The target is a DUF1127 domain-containing protein from Acuticoccus.

Target sequence: MTTNTTVARSRGTSILGAIAQKLRHAYTIRRRRAAFARMLNLDHHVLEDIGLTRADIYWGMSLPLEENAAVVVRNKRIADRRYGR

Starting minibinder: DLLDRFYKIIARLRKESNSSKGAYRPKYIRLIARVIKIFYKEAKEEKEKGKKKGKKIADEAEDKLLFLEDIIIFIIGNIEDLEEKEKEKKHQ

The two are predicted to dock like this:
Amino acid sequence: MTTNTTVARSRGTSILGAIAQKLRHAYTIRRRRAAFARMLNLDHHVLEDIGLTRADIYWGMSLPLEENAAVVVRNKRIADRRYGR
Amino acid sequence: DLLDRFYKIIARLRKESNSSKGAYRPKYIRLIARVIKIFYKEAKEEKEKGKKKGKKIADEAEDKLLFLEDIIIFIIGNIEDLEEKEKEKKHQ
Repeated sequence: MTTNTTVARSRGTSILGAIAQKLRHAYTIRRRRAAFARMLNLDHHVLEDIGLTRADIYWGMSLPLEENAAVVVRNKRIADRRYGR
Repeated sequence: DLLDRFYKIIARLRKESNSSKGAYRPKYIRLIARVIKIFYKEAKEEKEKGKKKGKKIADEAEDKLLFLEDIIIFIIGNIEDLEEKEKEKKHQ
């Protein structure tokens, strides 16, 4: 049973590994959202050419971080064009 | 900087499109998509070289890739919409 104490240290490392993975994921989705926001650096007219407005970008920035803002905004604009909004 | 070159080339293509026929044309949109893909390839090469030259350089290249990936999502969807509308008109 003394060897179980050593294994318990190994389980603690597994818990810390799960925490580290969660922190890495949070960093990744924040970084993804920051890259999405960079589209505000594009000229207003260039955004129109690729099918976006600055309002679309600001709305996408307000979405929950775990959502891919570009995909959600793209889907919304497709739906809006097909149903008049 | 790679993104500065990207911004300048896109702005130039828009000005040339406006002077000829207008802002929203299938040929112009496809040219933008080609330029985006070229810069995406360059950013991937930057990231690979940055892994050898320094983690900061590789991280900066990754940020450029994320930005260009987002642009690709919108430009590809725009091209698909244009192609769908063209097919609808040909079926009249």

All structures and binding outcomes here are computed predictions, and none was measured.

## Mutant 1: positions 6 and 70

Binder phenylalanine 6 was changed to tyrosine, and aspartate 70 to asparagine. Phe6 had grazed target Leu42, while Asp70 had formed a salt bridge with target Arg32 and lain against Phe36, Met39 and Ala70.

Predicted affinity increased, and both mutations were kept. Tyr6 reached target Val46. Asn70 lost the salt bridge but kept the other neighbors, and its hydrogen bond moved from the backbone of Phe36 to that of Ala35. A neutral amide may suit these nonpolar surroundings, though either mutation could explain the gain.

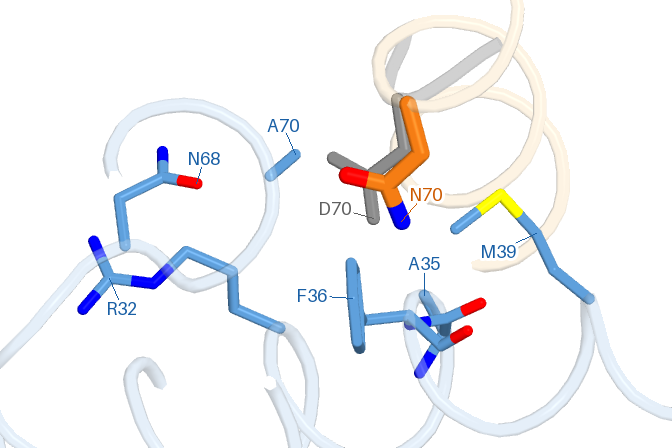
Aspartate 70 to asparagine, with the old side chain gray, the new one orange, and target residues including Arg32, Ala35 and Phe36 blue. Dashes in these pictures mark polar contacts in a single prediction; a bond that most other predictions lack is treated as absent in the text.

## Mutant 2: positions 14 and 75

Binder arginine 14 and isoleucine 75 were each changed to histidine. Arg14 had touched target His45 and formed a salt bridge with Asp49; Ile75 had rested on target Ile50.

Computed binding went down, so mutant 1 remained the best design so far. Both histidines kept these partners, but His14 offered Asp49 only a hydrogen bond. Losing the charge pair, or placing a polar ring against Ile50, probably accounted for the decline.

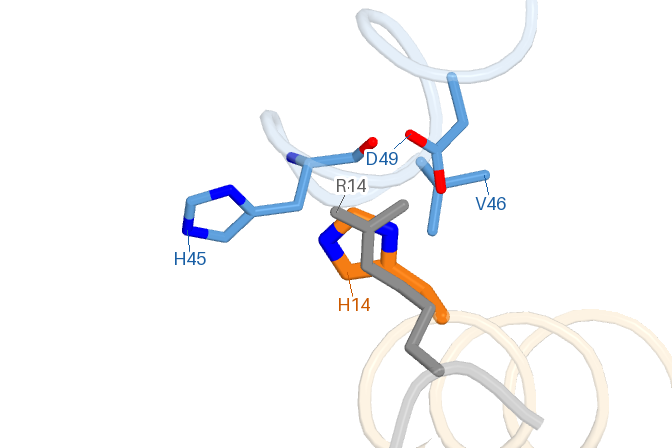
Arginine 14 to histidine near target His45, Val46 and Asp49, with the old binder laid onto the new pose.

## Mutant 3: positions 74 and 78

Binder phenylalanine 74 was changed to alanine, and asparagine 78 to arginine. Phe74 had contacted target Phe36, Met39, Ile50, Leu52, Ala70, Val73 and Arg74. Asn78 had hydrogen-bonded to the backbone of target Asp49 and touched Ile50 and Gly51.

The calculation favored this pair, which was carried forward. Ala74 touched only Ile50 and Leu52, while Arg78 lay along target residues 49 to 51 and bonded to the backbone of Glu48. Positive charge may suit that acidic stretch. The large ring was evidently dispensable in this combination, despite its extensive contacts.

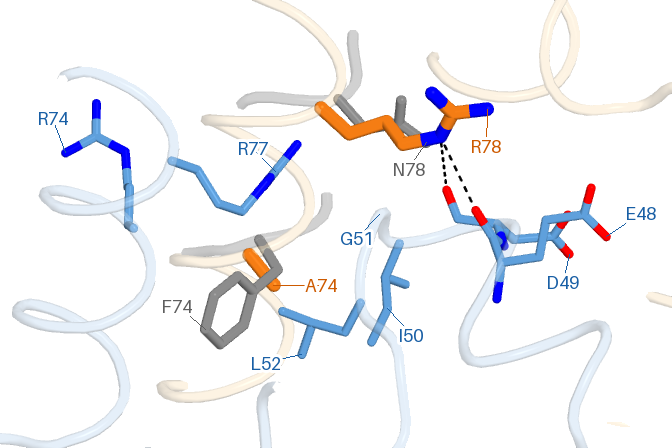
Phenylalanine 74 to alanine and asparagine 78 to arginine, with target Glu48, Asp49, Ile50 and Leu52.

## Mutant 4: positions 62 and 70

Binder glutamate 62, which had leaned on target Arg31, was changed to aspartate. Asparagine 70, hydrogen-bonded to the backbone of target Ala35, was changed to phenylalanine.

Predicted affinity fell sharply, and mutant 3 stayed ahead. The shorter Asp62 hardly reached Arg31. Phe70 touched target Ala35, Phe36 and Ala70, but lost Met39 and the hydrogen bond, suggesting that this site prefers a compact polar group.

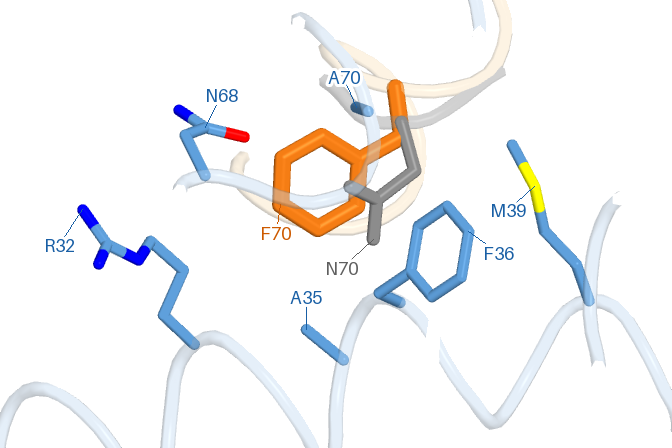
Asparagine 70 to phenylalanine among target Ala35, Phe36, Met39 and Ala70.

## Mutant 5: positions 29 and 71

Binder isoleucine 29 was changed to valine, and isoleucine 71 to glutamine. They had contacted target Asp49 and Ile50, respectively.

Computed binding was essentially unchanged, and neither mutation was kept. Val29 drew back from Asp49, while Gln71 spread across target Met39, Leu42 and Ile50. The cost of placing an amide on this hydrophobic patch may have offset the wider contact.

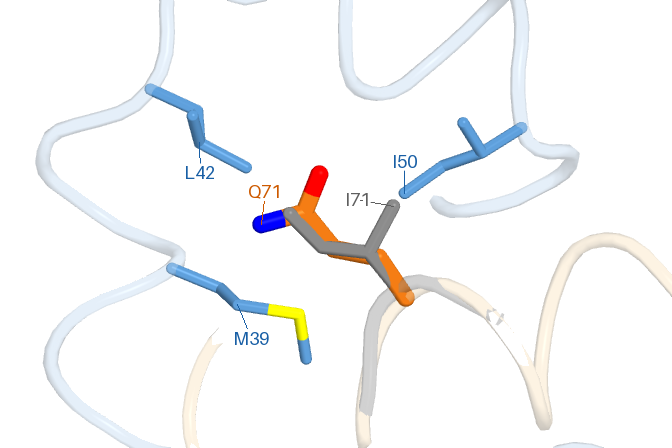
Isoleucine 71 to glutamine beside target Met39, Leu42 and Ile50.

## Mutant 6: positions 75 and 78

Binder isoleucine 75 was changed to asparagine, and arginine 78 to lysine. Both had touched target Ile50, and Arg78 had also bonded to the backbone of Glu48.

The calculation strongly disfavored the pair, leaving mutant 3 in place. No reliable bound arrangement emerged, so new contacts could not be assigned. Asparagine is less hydrophobic than isoleucine, and lysine has fewer hydrogen-bond donors than arginine; either might have mattered.

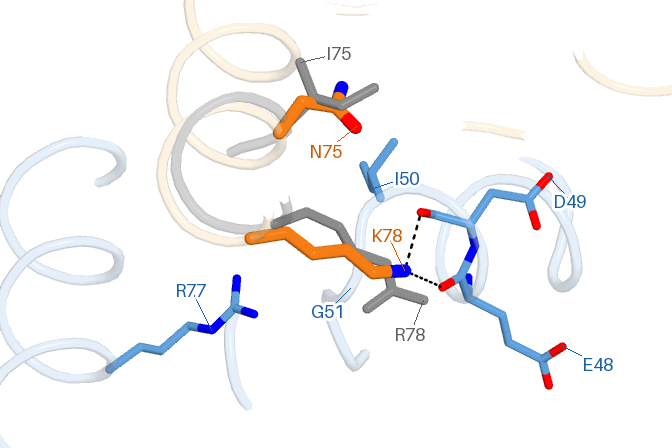
Isoleucine 75 to asparagine and arginine 78 to lysine, with target Glu48, Asp49 and Ile50.

## Mutant 7: positions 59 and 71

Binder aspartate 59 was changed to isoleucine, and isoleucine 71 to leucine. Asp59 had hydrogen-bonded to target Arg31 through the backbone, and Ile71 had sat against target Ile50.

These mutations were predicted to stabilize the complex, giving a new best design so far. Ile59 preserved the backbone bond, and Leu71 switched to target Met39. The contacts alone explained little, but both substitutions generally favor a helix, which may have steadied the binder's third helix.

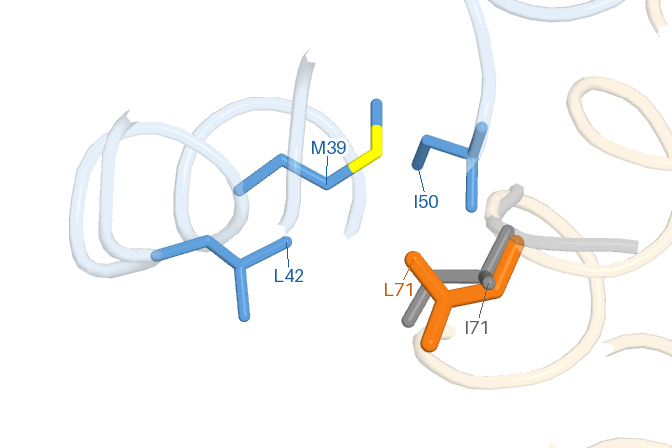
Isoleucine 71 to leucine, with target Met39, Leu42 and Ile50.

## Mutant 8: positions 7 and 77

Binder tyrosine 7 was changed to glutamine, and glycine 77 to leucine. Tyr7 had touched target Asp43 and Val46 and bonded to the Asp43 backbone. Gly77 had only brushed target Arg74.

Predicted affinity rose, and both mutations were adopted. Gln7 kept the hydrogen bond and nestled against target Leu42 and Val46. Leu77 met target Arg74, Arg77 and Ile78. Arginine's hydrocarbon stem is a useful surface for leucine, so filling the space left by glycine plausibly contributed.

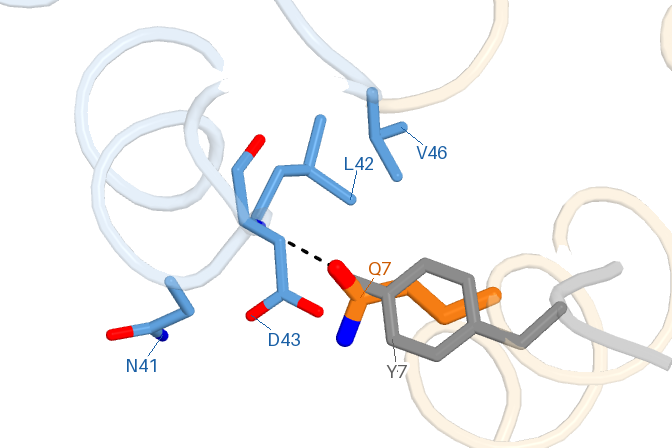
Tyrosine 7 to glutamine near target Leu42, Asp43 and Val46.

## Mutant 9: positions 3 and 75

Binder leucine 3, which had touched target Asn41 and Leu42, was changed to arginine. Isoleucine 75, against target Ile50, was changed to methionine.

Computed binding dropped steeply, and mutant 8 was retained. Arg3 bonded to the Asn41 backbone, but neither it nor binder Gln7 now touched Leu42. Met75 still met Ile50. Uncovering the hydrophobic Leu42 was a plausible cost, although methionine's flexibility could also have hurt.

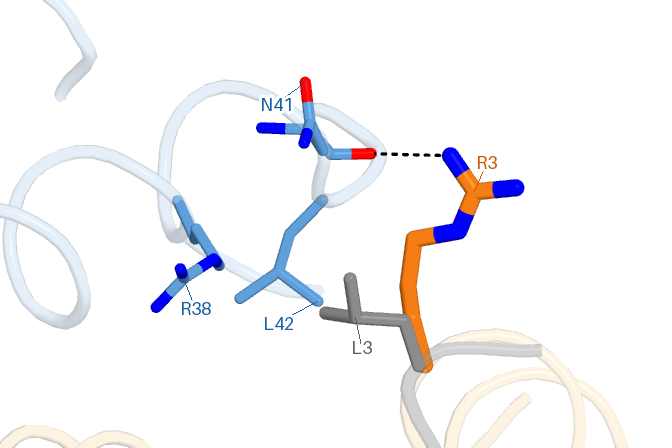
Leucine 3 to arginine beside target Arg38, Asn41 and Leu42.

## Mutant 10: positions 80 and 81

Binder glutamate 80 was changed to threonine, and aspartate 81 to asparagine. Glu80 had lacked a consistent partner, while Asp81 had formed a salt bridge with target Arg81.

Predicted affinity held steady, and the mutations were not adopted. Thr80 also had no regular partner, and Asn81 hydrogen-bonded to Arg81. A neutral bond seemed sufficient here.

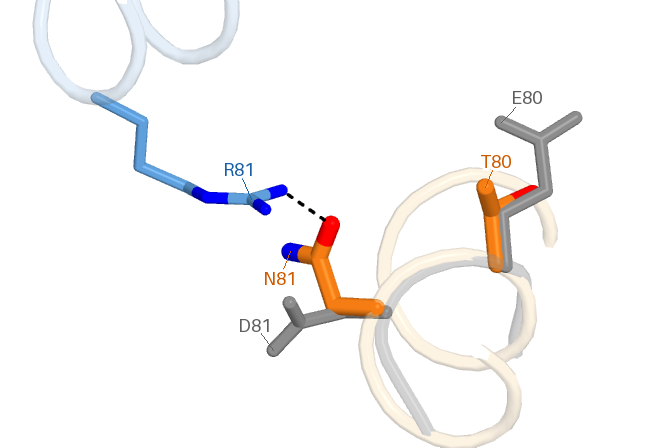
Glutamate 80 to threonine and aspartate 81 to asparagine, with target Arg81.

## Mutant 11: positions 10 and 81

Binder isoleucine 10 was changed to leucine, and aspartate 81 again to asparagine. Ile10 had skimmed target Val46 and Asp49, and Asp81 had paired with target Arg81.

Predicted affinity decreased, so mutant 8 stood. Leu10 settled against Val46, and Asn81 bonded to Arg81 as before. Since Asn81 was tolerated in mutant 10, Leu10 was the likelier cause, though its contacts did not show why.

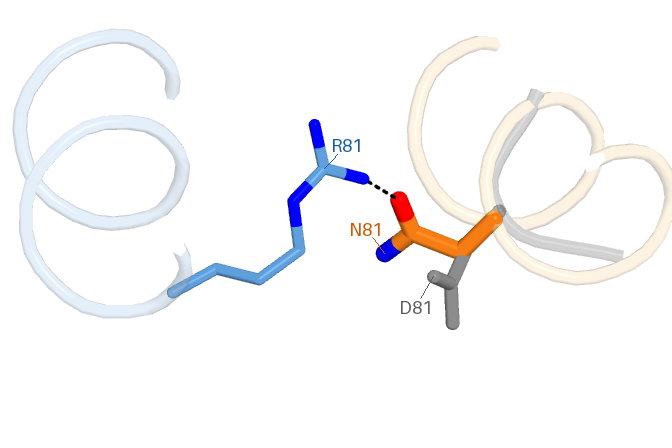
Aspartate 81 to asparagine opposite target Arg81.

## Mutant 12: positions 3 and 32

Binder leucine 3 was changed to proline, and isoleucine 32 to alanine. Leu3 had contacted target Asn41 and Leu42, and Ile32 had contacted target Asp49.

The pair was predicted to destabilize the complex greatly and was discarded. Pro3 touched target Arg38 and Asn41, while Ala32 had no lasting target contact. As in mutant 9, position 3 lost Leu42, again pointing to the value of covering it.

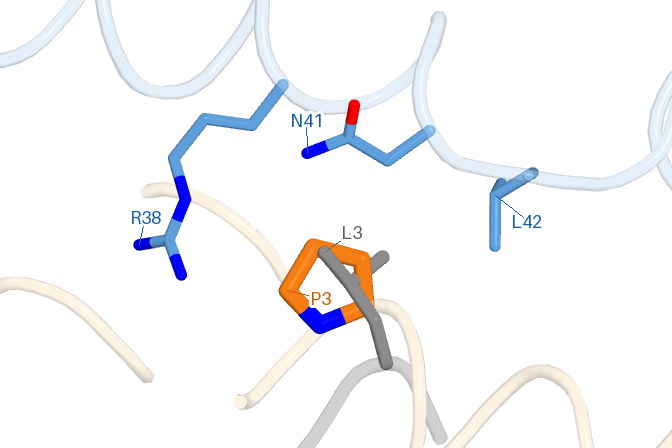
Leucine 3 to proline near target Arg38, Asn41 and Leu42.

## Mutant 13: positions 7 and 71

Binder glutamine 7 was changed to aspartate, and leucine 71 back to isoleucine. Gln7 had bonded to the backbone of target Asp43 and touched Leu42 and Val46; Leu71 had touched target Met39.

Computed binding went far down, and mutant 8 remained the best design so far. Asp7 lost those contacts and brought negative charge close to Asp43, probably causing repulsion. Ile71 returned to target Ile50, undoing part of mutant 7.

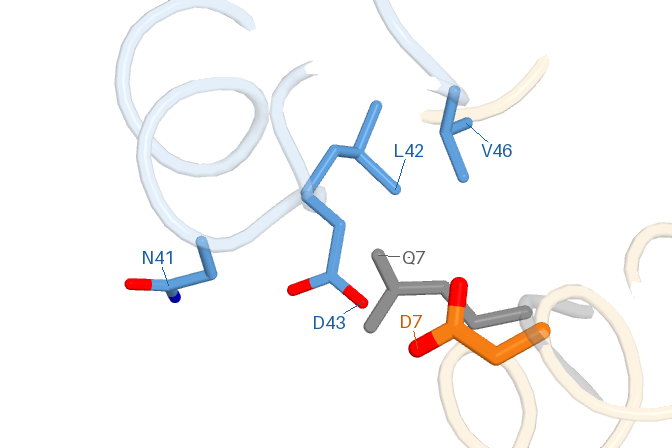
Glutamine 7 to aspartate, with target Leu42, Asp43 and Val46.

## Mutant 14: positions 74 and 77

Binder alanine 74 was changed to valine, and leucine 77 to proline. Ala74 had touched target Ile50 and Leu52, and Leu77 had touched target Arg74, Arg77 and Ile78.

The calculation disfavored this mutant, and it was set aside. Both positions kept their partners, and Val74 added target Ala70, so lost contacts were not the explanation. Proline lacks the backbone hydrogen that a helix needs and may have strained the binder.

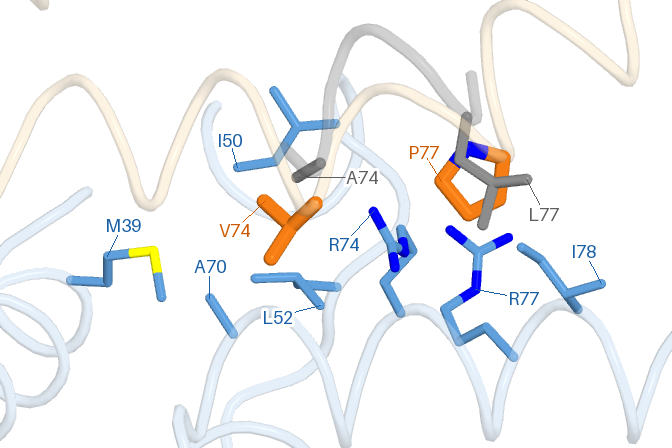
Alanine 74 to valine and leucine 77 to proline, with target Ile50, Leu52, Arg74, Arg77 and Ile78.

## Mutant 15: positions 7 and 63

Binder glutamine 7 was changed to phenylalanine, and aspartate 63 to asparagine. Gln7 had bonded to the backbone of target Asp43 between Leu42 and Val46, and Asp63 had formed a salt bridge with target Arg31.

Predicted affinity fell a long way, and neither mutation was kept. Phe7 retained only Leu42 and, unlike tyrosine or glutamine, had no side-chain group to bond with Asp43. Asn63 hydrogen-bonded to Arg31, and binder Glu62 took over the salt bridge, making position 7 the likelier source of the loss.

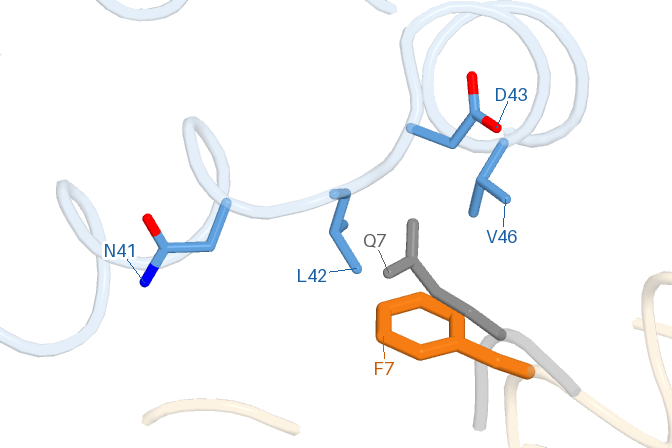
Glutamine 7 to phenylalanine beside target Leu42, Asp43 and Val46.

## Mutant 16: positions 67 and 73

Binder phenylalanine 67 was changed to proline, and isoleucine 73 to valine. Phe67 had covered target Ala35, Arg38, Met39 and Leu42, and Ile73 had met target Ala70, Val71 and Arg74.

Computed binding decreased drastically, and the pair was dropped. The model could not place this binder with any certainty. Proline removed a broad aromatic contact and probably disrupted the third helix, although the smaller Val73 may have contributed.

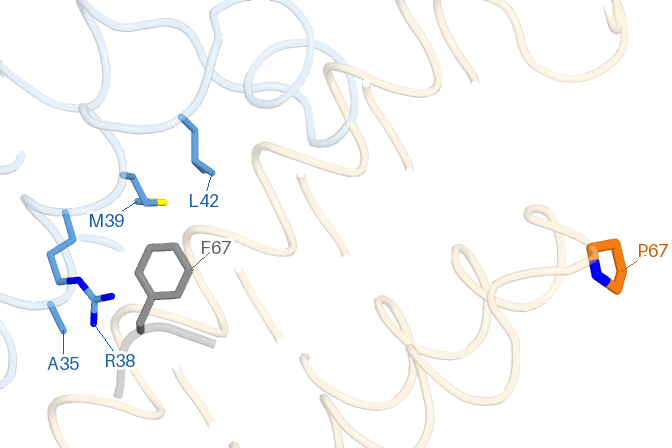
Phenylalanine 67 to proline near target Ala35, Arg38, Met39 and Leu42, with the mutant laid onto the earlier design's pose.

## The design and its interface

Mutant 8 was the best overall, with a confidently modelled interface and predicted affinity far above that of the start. It carried the new residues Tyr6, Gln7, Ile59, Asn70, Leu71, Ala74, Leu77 and Arg78.

Final sequence: DLLDRYQKIIARLRKESNSSKGAYRPKYIRLIARVIKIFYKEAKEEKEKGKKKGKKIAIEAEDKLLFLENLIIAIILRIEDLEEKEKEKKHQ

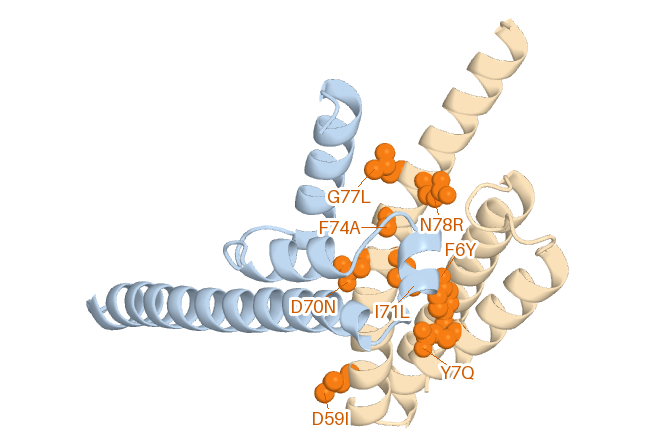
The final complex, with the target pale blue, the binder pale orange and the changed side chains as orange spheres.

Because mutations came in pairs, single-position preferences remain inferences. The predictions favored nonpolar binder residues over the target's hydrophobic surfaces: Leu3 on Leu42, Phe67 and Leu71 around Met39, a small Ala74 and Ile75 on Ile50, and Ile73 and Leu77 along the target helix bearing Arg74.

They also favored binder side chains that bond to the target's backbone: Gln7 to Asp43, a compact Asn70 to Ala35, and Arg78 near Glu48 and Asp49. The favored designs paired binder Arg14 with target Asp49 and binder Asp63 with target Arg31, while charge at binder position 81 seemed optional.

The calculations argued against an acid facing target Asp43, uncovering target Leu42, an aromatic ring at binder position 70, replacing binder Ile75, and proline in the binder's contacting helices.